Binder changes and their predicted effects against an HTH marR-type domain-containing protein

The target is an HTH marR-type domain-containing protein.

Target sequence: MTATDPALTALAQGWCALSLLHGRIEAHIERALQTKHDLSVREYSLLDVLSRQHDGEGGHLQMKQVADAVVLSQSATTRLVTRLEDRGLLSRYLCPTDRRGIYTNVSEAGLKLLEEARPTNEAALREALDAAAQNPELAPLVKAVETLRVPA

Starting minibinder sequence: SSEEEAAMAEAVRELIEATIADMRALIRLFRRHGASPEGIGRLLALFRPYVDQIEELKRKYGIQ

This is the structural model for those sequences.
């Protein structure tokens, strides 16, 4: 890296702030979900995505679509699904209209856990943003994103 | 040297990919918290200078 390239310097500084904000938010949410519900952020996101798969037309998400939604490789997504299935939170099924696909659904226990964890996830995000606002390096980013929140 | 140039280009590519990943992660996070389309638009506008810097760096270092 050369210190004389203004675009590179500016991007690296911007990246540091973005990475720090994202990392702090994710770490705080991770701790809250693990402590109260024995869930990772990725597991929570997977349950949430899958719980809504039947809300729209077509109904069934293929593993590729699930992987895209949770931003993981297909192999990582498959391992995560297997772990949640072993915990009784997901179950697999064969789609009657697409016999090449094995699909997964959120079990009753999974839905119950998701609804119990949702307020924990929301509260943890608010706490993380409040804490980040006290950091002068992050405060401008937090202030910008506060205009994104919907009033209760 | 060409080895040093290749190492610099690789480092720049890694920074670009990391920055894009963090911008995407923040957008997804705020969508999950109910950000309106207008709010997401403001976040994207905040990211515009980073996008401009990324495009400049791609041209300068020959990155795809």
């Amino acid at each position: 890296m050369t210190a004389t390239d203004p675009a590179l310097t500016a991007l690296a500084q911007g990246w540091c702030a973005l990475s720090l904000l994202h990392g702090r938010i994710e770490a705080h949410i991770e701790r809250a979900l693990q402590t109260k519900h024995d869930l990772s952020v990725r597991e929570y996101s997977l349950l949430d995505v899958l719980s809504r798969q039947h809300d729209g037309e077509g109904g069934h998400l293929q593993m590729k679509q699930v992987a895209d939604a949770v931003v993981l490789s297909q192999s990582a997504t498959t391992r995560l699904v297997t772990r949640l299935e072993d915990r009784g939170l997901l179950s697999r099924y064969l789609c009657p209209t697409d016999r090449r696909g094995i699909y997964t659904n959120v079990s009753e226990a999974g839905l119950k856990l998701l609804e119990e964890a949702r307020p924990t996830n929301e509260a943890a995000l608010r706490e993380a943003l409040d804490a980040a606002a006290q950091n002068p390096e992050l405060a401008p980013l937090v202030k910008a994103v506060e205009t994104l929140r919907v009033p209760a | 040297s060409s080895e040093e140039e290749a190492a610099m280009a690789e480092a720049v590519r890694e920074l670009i990919e990391a920055t894009i990943a963090d911008m995407r992660a923040l957008i997804r996070l705020f969508r999950r918290h109910g950000a309106s389309p207008e709010g997401i638009g403001r976040l994207l506008a905040l990211f515009r200078p980073y996008v401009d810097q990324i495009e400049e760096l791609k041209r300068k270092y020959g990155i795809q």

All structures here are computed, and the effects on binding are predictions that no experiment has tested.

What the p.Met23Phe mutant does to predicted binding, relative to the starting binder, is reduce it. Met23, in the binder's first helix, only grazes target Leu18, whereas phenylalanine rests against it. Binder Tyr50 meanwhile trades target Leu18 for Leu11, and binder Asp22 and Leu29 lose contact with target Ser19 and Leu125, respectively. The rigid ring may gain its place at its neighbors' expense. The starting design remains the incumbent.

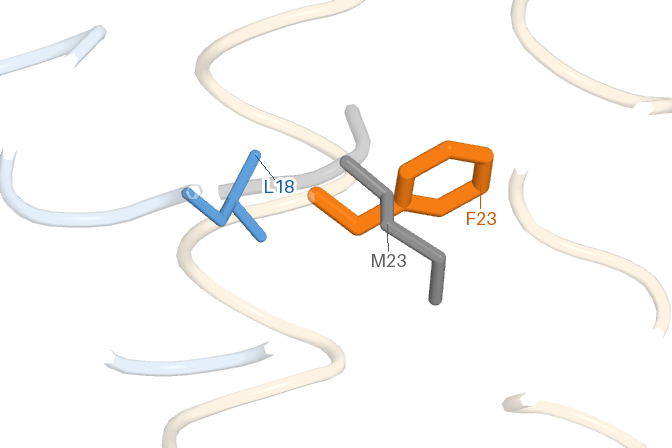
The p.Met23Phe change beside target Leu18, with the old side chain in gray, the new one in orange and the target in blue. In every panel, a dashed line is a polar contact in that particular model; the text counts only contacts that most of the models share.

Here's what p.Gln53Leu does to this binder: it leaves predicted affinity about the same. In the second helix, Gln53 touches target Ala10 and Leu11 and hydrogen-bonds to the Leu11 backbone. Leucine gives up that bond but extends the nonpolar contact to target Ala7, plausibly an even trade. Gln53 stays.

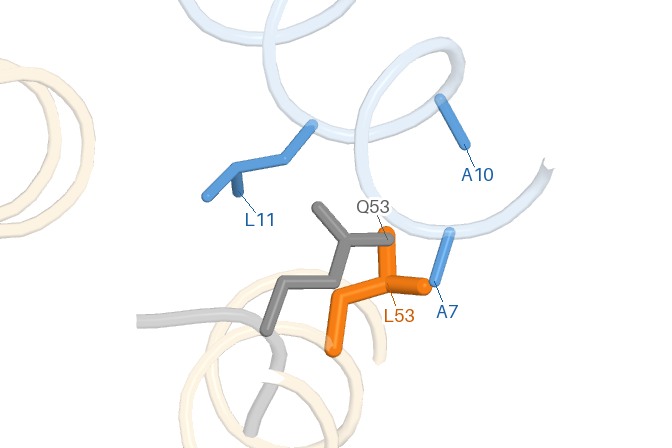
The p.Gln53Leu change with target Ala7, Ala10 and Leu11.

Introduced together into the incumbent, p.Asp22Glu and p.Leu46Val produce a predicted gain in binding. In the first helix, Asp22 hydrogen-bonds to target Trp15; glutamate, one carbon longer, bonds to target His22 instead while staying against Ser19. In the second helix, the smaller valine keeps target Leu141 and lets go of Ala144. The new polar pairing may be the better fit, but neither change is tested alone. Both are carried forward.

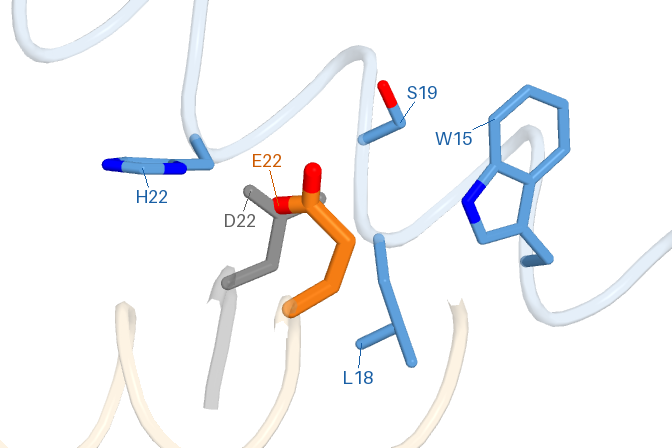
The p.Asp22Glu change with target Trp15, Leu18, Ser19 and His22.

If you make p.Val46Phe in the new incumbent, modeled binding stays put. The ring retains target Leu141 and recovers Ala144, and elsewhere binder Arg32 forms a salt bridge with target Glu26. This part of the second helix seems to have room for a large hydrophobic side chain without needing one. Val46 is kept.

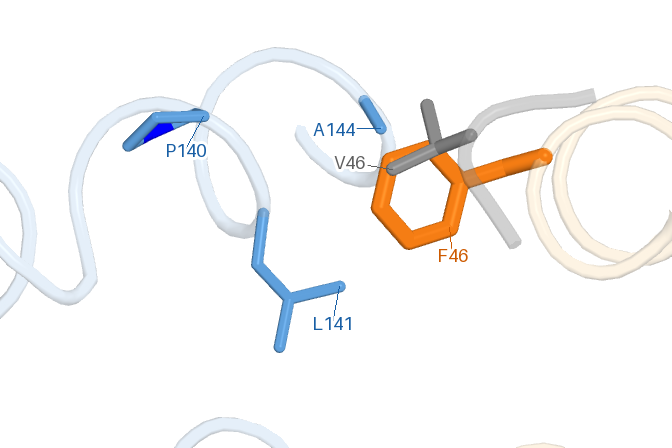
The p.Val46Phe change with target Pro140, Leu141 and Ala144.

What p.Glu38Asp does to predicted binding is essentially nothing. Glu38, early in the binder's second helix, lies against target Leu148, while the shorter aspartate keeps the charge but finds no lasting partner. That contact apparently contributes little, and the incumbent stands.

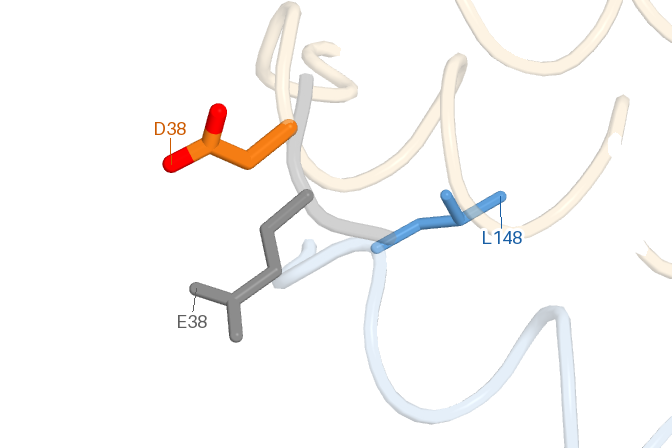
The p.Glu38Asp change with target Leu148.

Here's what p.Ile54Tyr does: it lowers predicted affinity. Either side chain reaches from the second helix to target Leu11. With tyrosine, binder Ile16 and Met23 pick up contacts, but binder Ala18, Arg42 and Tyr50 part from target Trp15, Ala144 and Gly14, respectively. Shifts on both helices suggest that the bulky, polar-tipped ring disturbs how they sit together. Ile54 stays.

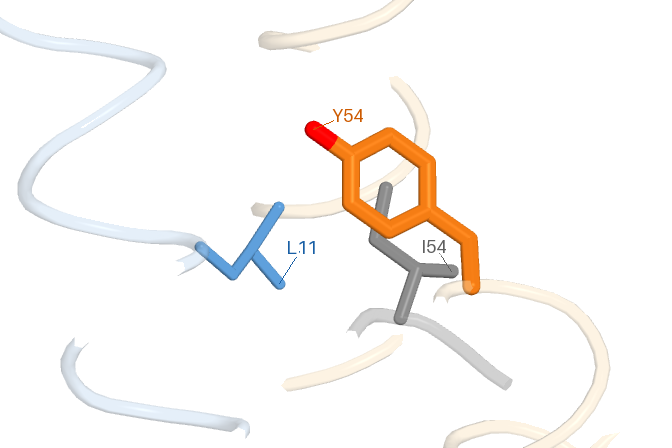
The p.Ile54Tyr change with target Leu11.

Introduced into the incumbent, p.Thr19Trp produces a loss in computed binding. Thr19, in the first helix, sits against target Leu11 and Trp15. Tryptophan keeps both, adds target Gly14 and Leu18, and hydrogen-bonds to the Leu11 backbone. However, binder Glu22 shifts away from target Ser19, and binder Leu26 loses target Leu21. The indole may be too large to settle here despite its broader contact, and it is not adopted.

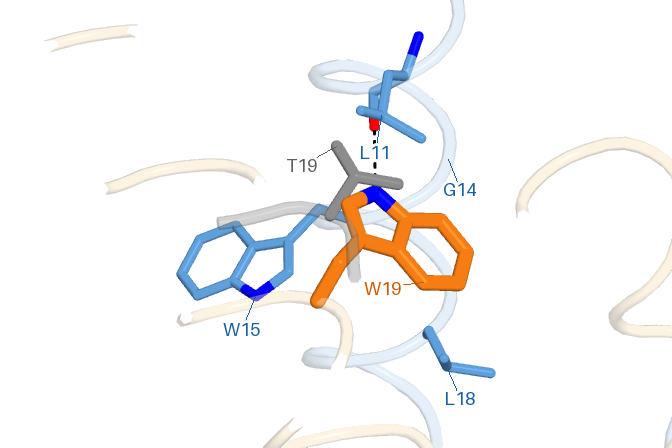
The p.Thr19Trp change with target Leu11, Gly14, Trp15 and Leu18.

If you make p.Gln53Ile, predicted binding holds about level. In the incumbent, Gln53 touches target Ala10; isoleucine touches Ala7 and Leu11 instead. As with leucine, a more hydrophobic side chain brings no clear benefit, suggesting a permissive position. Glutamine remains.

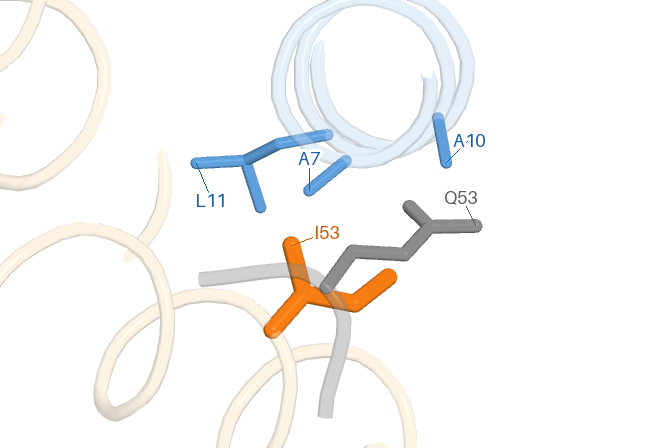
The p.Gln53Ile change with target Ala7, Ala10 and Leu11.

What the p.Thr19Leu mutant does to modeled binding is next to nothing. Leucine preserves threonine's contacts with target Leu11 and Trp15 and reaches Leu18 as well. Binder Leu26 again loses target Leu21, so that loss alone is unlikely to explain the tryptophan result. The site seems to accept moderate growth and not to require a hydroxyl. Thr19 is retained.

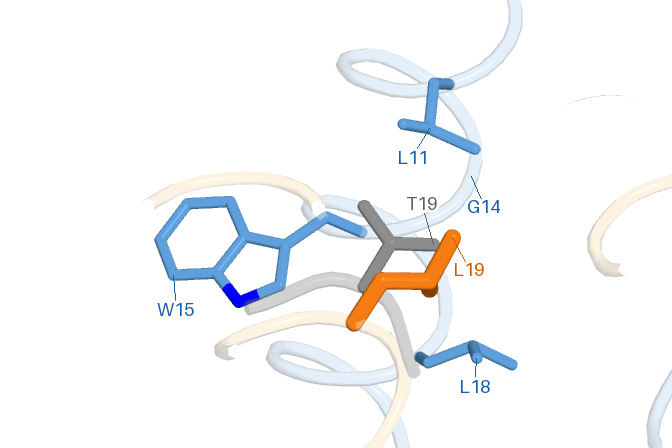
The p.Thr19Leu change with target Leu11, Gly14, Trp15 and Leu18.

Here's what p.Phe30Met does to this binder: it keeps expected affinity roughly unchanged. Phe30, late in the first helix, meets target Leu129 and Val145. Methionine holds only Val145, and binder Leu26 slips off target Leu18 and His22, while binder Glu56 gains target Ala7. A flexible nonpolar chain may cover this hydrophobic patch well enough, but Phe30 stays.

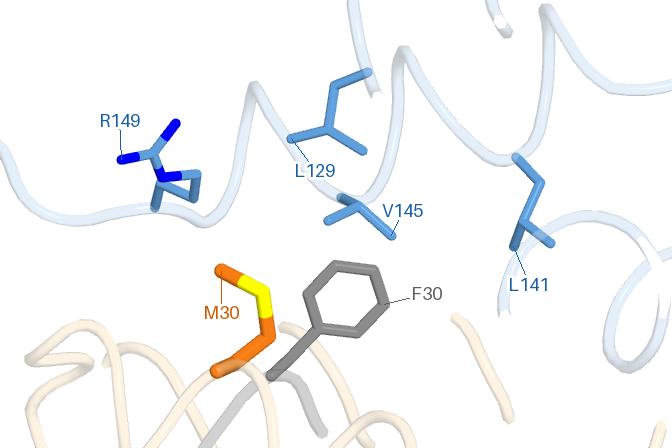
The p.Phe30Met change with target Leu129, Leu141, Val145 and Arg149.

Introduced into the incumbent, p.Ala18Val produces no net difference in predicted binding. Alanine and valine both lean on target Trp15 from the first helix, so the extra methyl groups find no new partner. Added contacts elsewhere, including a hydrogen bond from binder Arg32 to target Ser45, bring no evident advantage. Ala18 is kept.

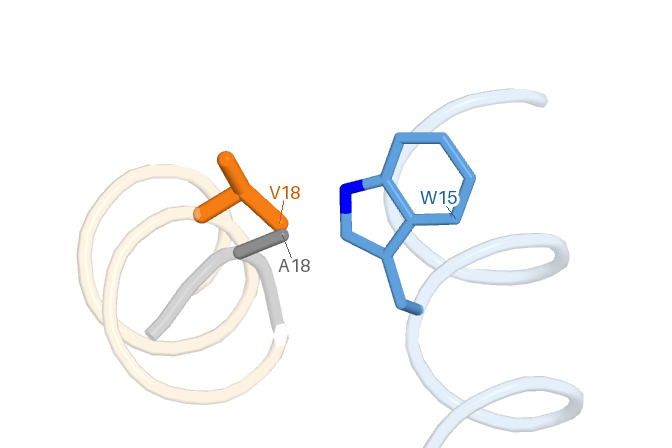
The p.Ala18Val change with target Trp15.

If you make p.Leu15Asn and p.Glu22Asn together, predicted binding goes down sharply. Both lie in the first helix. Leu15 nestles among target Leu11, Ala12 and Trp15, whereas Asn15 touches only Leu8. Binder Asn22 replaces the hydrogen bond to target His22 with one to the Trp15 backbone. A polar amide is a poor match for the surface that leucine covers, which probably matters, though the cost cannot be divided between the changes. Neither is kept.

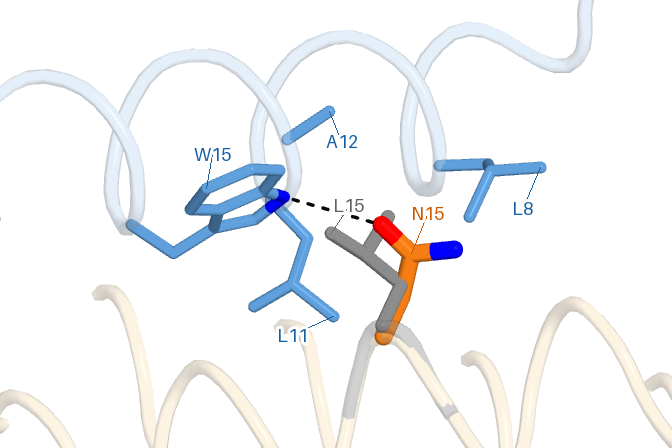
The p.Leu15Asn change with target Leu8, Leu11, Ala12 and Trp15.

What the pairing of p.Leu29Phe and p.Leu57Ala does to computed binding is reduce it. In the first helix, phenylalanine adds target Ile29 and Leu125 to the existing Ile25 contact. In the second, Leu57 spans target Ala7, Leu8 and Leu11, while alanine scarcely reaches Leu11. Binder Thr19, Leu26 and Phe30 also lose some contact. The gap left by alanine, crowding by the ring, or both could be responsible. The incumbent stands.

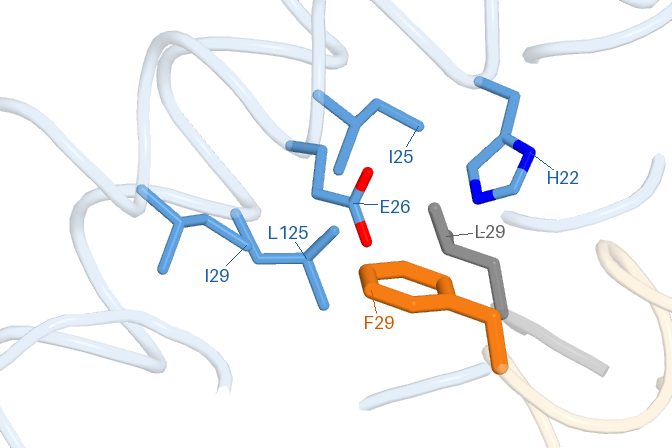
The p.Leu29Phe change with target His22, Ile25, Glu26, Ile29 and Leu125.

Here's what p.Val12Phe and p.His33Arg do together: they lower predicted affinity. These first-helix positions keep their partners, with Phe12 against target Leu8, and Arg33 hydrogen-bonded to target Asn121 and resting on Leu125. Elsewhere, binder Leu26 and Phe30 lose target Leu21 and Leu129, although binder Leu43 gains Leu148. Added bulk may shift the helix, but the contacts do not show which change is at fault. Both are dropped.

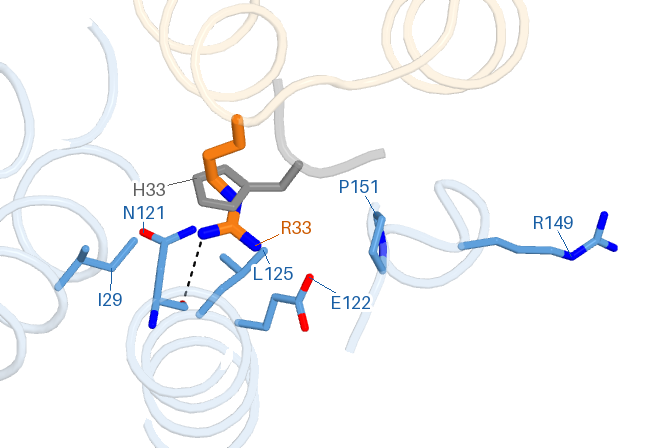
The p.His33Arg change with target residues including Asn121, Glu122 and Leu125.

Introduced into the incumbent, p.Leu43Phe and p.Tyr50Leu leave modeled binding about where it is. Along the second helix, position 43 moves from target Leu141 to Val145 and Leu148, while position 50 keeps target Gly14 and exchanges Leu18 for Leu11. Nonpolar contacts are redistributed, and the changes could be individually neutral or could cancel. Neither is carried forward.

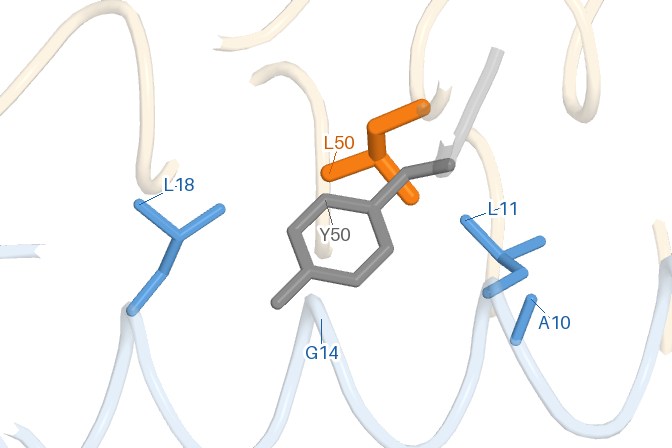
The p.Tyr50Leu change with target Ala10, Leu11, Gly14 and Leu18.

If you make p.Glu56Phe, predicted binding stays put. Glu56, late in the second helix, just brushes target Ala7, and phenylalanine makes fuller contact with it. An alanine methyl offers a ring little surface to bury, which may explain the lack of benefit. Glu56 remains.

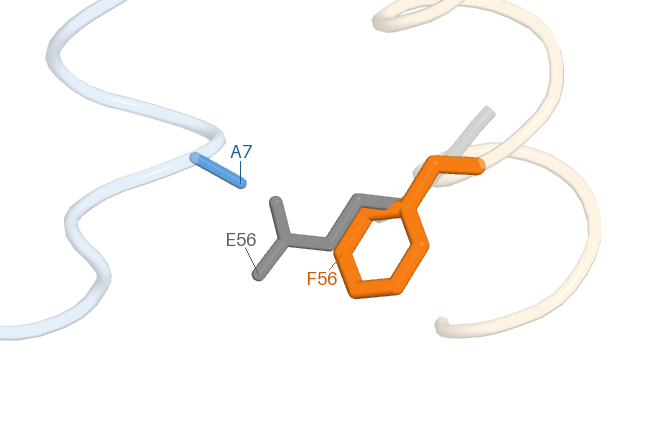
The p.Glu56Phe change with target Ala7.

What the p.His33Asn mutant does to predicted binding, relative to the incumbent, is improve it. At the end of the first helix, asparagine keeps histidine's hydrogen bond to target Asn121 and its contact with Leu125. The gains appear elsewhere: binder Arg32 forms a salt bridge with target Glu26, and binder Arg42 moves from target Ala144 to Thr147, bonding to its backbone. A compact amide may let this end of the binder settle better, though its own contacts do not explain the result. Asn33 is carried forward.

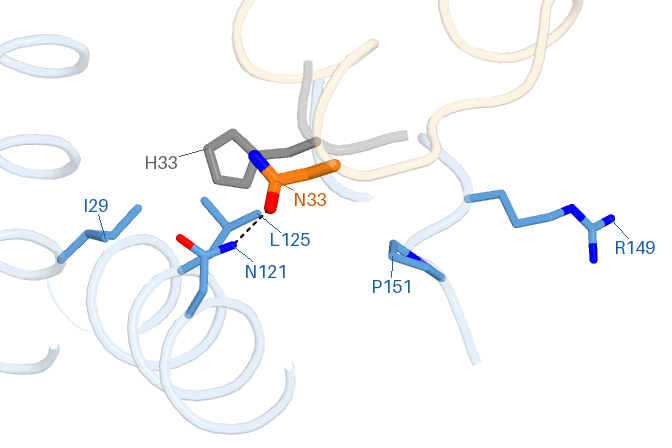
The p.His33Asn change with target residues including Ile29, Asn121 and Leu125.

Here's what p.Gly39Asp does to that new incumbent: it raises predicted affinity. Gly39, near the start of the second helix, hardly meets target Leu148. Aspartate lies against target Val145 and Thr147 and hydrogen-bonds to Thr147, which binder Arg42 releases. Binder Arg32 swaps its salt bridge for a bond to the target Ala69 backbone, and binder Glu22 and Phe30 gain target Leu18 and Ile25. The benefit plausibly comes from the new polar anchor, and replacing glycine may also steady the helix. Asp39 is adopted.

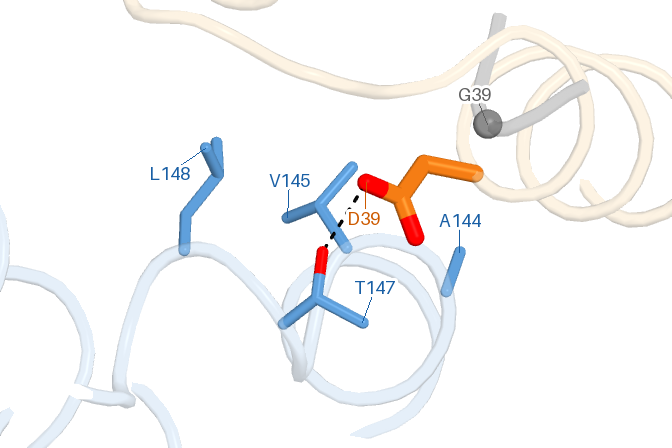
The p.Gly39Asp change with target Ala144, Val145, Thr147 and Leu148.

The best design overall combines p.Asp22Glu, p.His33Asn, p.Gly39Asp and p.Leu46Val. It is predicted to bind far better than the starting design, and its interface is modeled with confidence.

Final sequence: SSEEEAAMAEAVRELIEATIAEMRALIRLFRRNGASPEDIGRLLAVFRPYVDQIEELKRKYGIQ

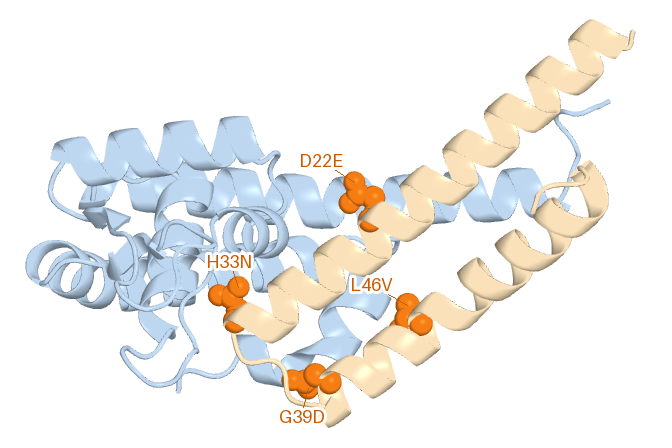
The whole final complex, with the target in pale blue, the binder in pale orange and the side chains that differ from the start as orange spheres.

The predictions favor a binder that covers the target's Leu8, Leu11, Trp15 and Leu18 with a closely fitted, largely nonpolar face. Binder Leu15, Ile54 and Leu57 are best kept aliphatic, although the evidence for both leucines comes from paired changes. Binder position 19 suits threonine or leucine. Farther along, binder Leu26, Leu29, Phe30, Val46 and Phe47 extend the hydrophobic face over target Leu21, Ile25, Leu129, Leu141 and Val145, with methionine tolerated at binder position 30 and phenylalanine at 46.

Around that face, the predictions favor polar side chains of suitable reach: binder Asn33 toward target Asn121, binder Asp39 toward target Thr147 and, less certainly because it arrives with Val46, binder Glu22 toward target His22. Extra hydrophobicity at binder positions 18, 53 and 56 brings no expected gain. The changes to avoid are the large aromatics tried at binder positions 19, 23 and 54, and probably a polar residue at 15 or a very small one at 57. Enlarging binder positions 12 and 33 together is also predicted to weaken binding.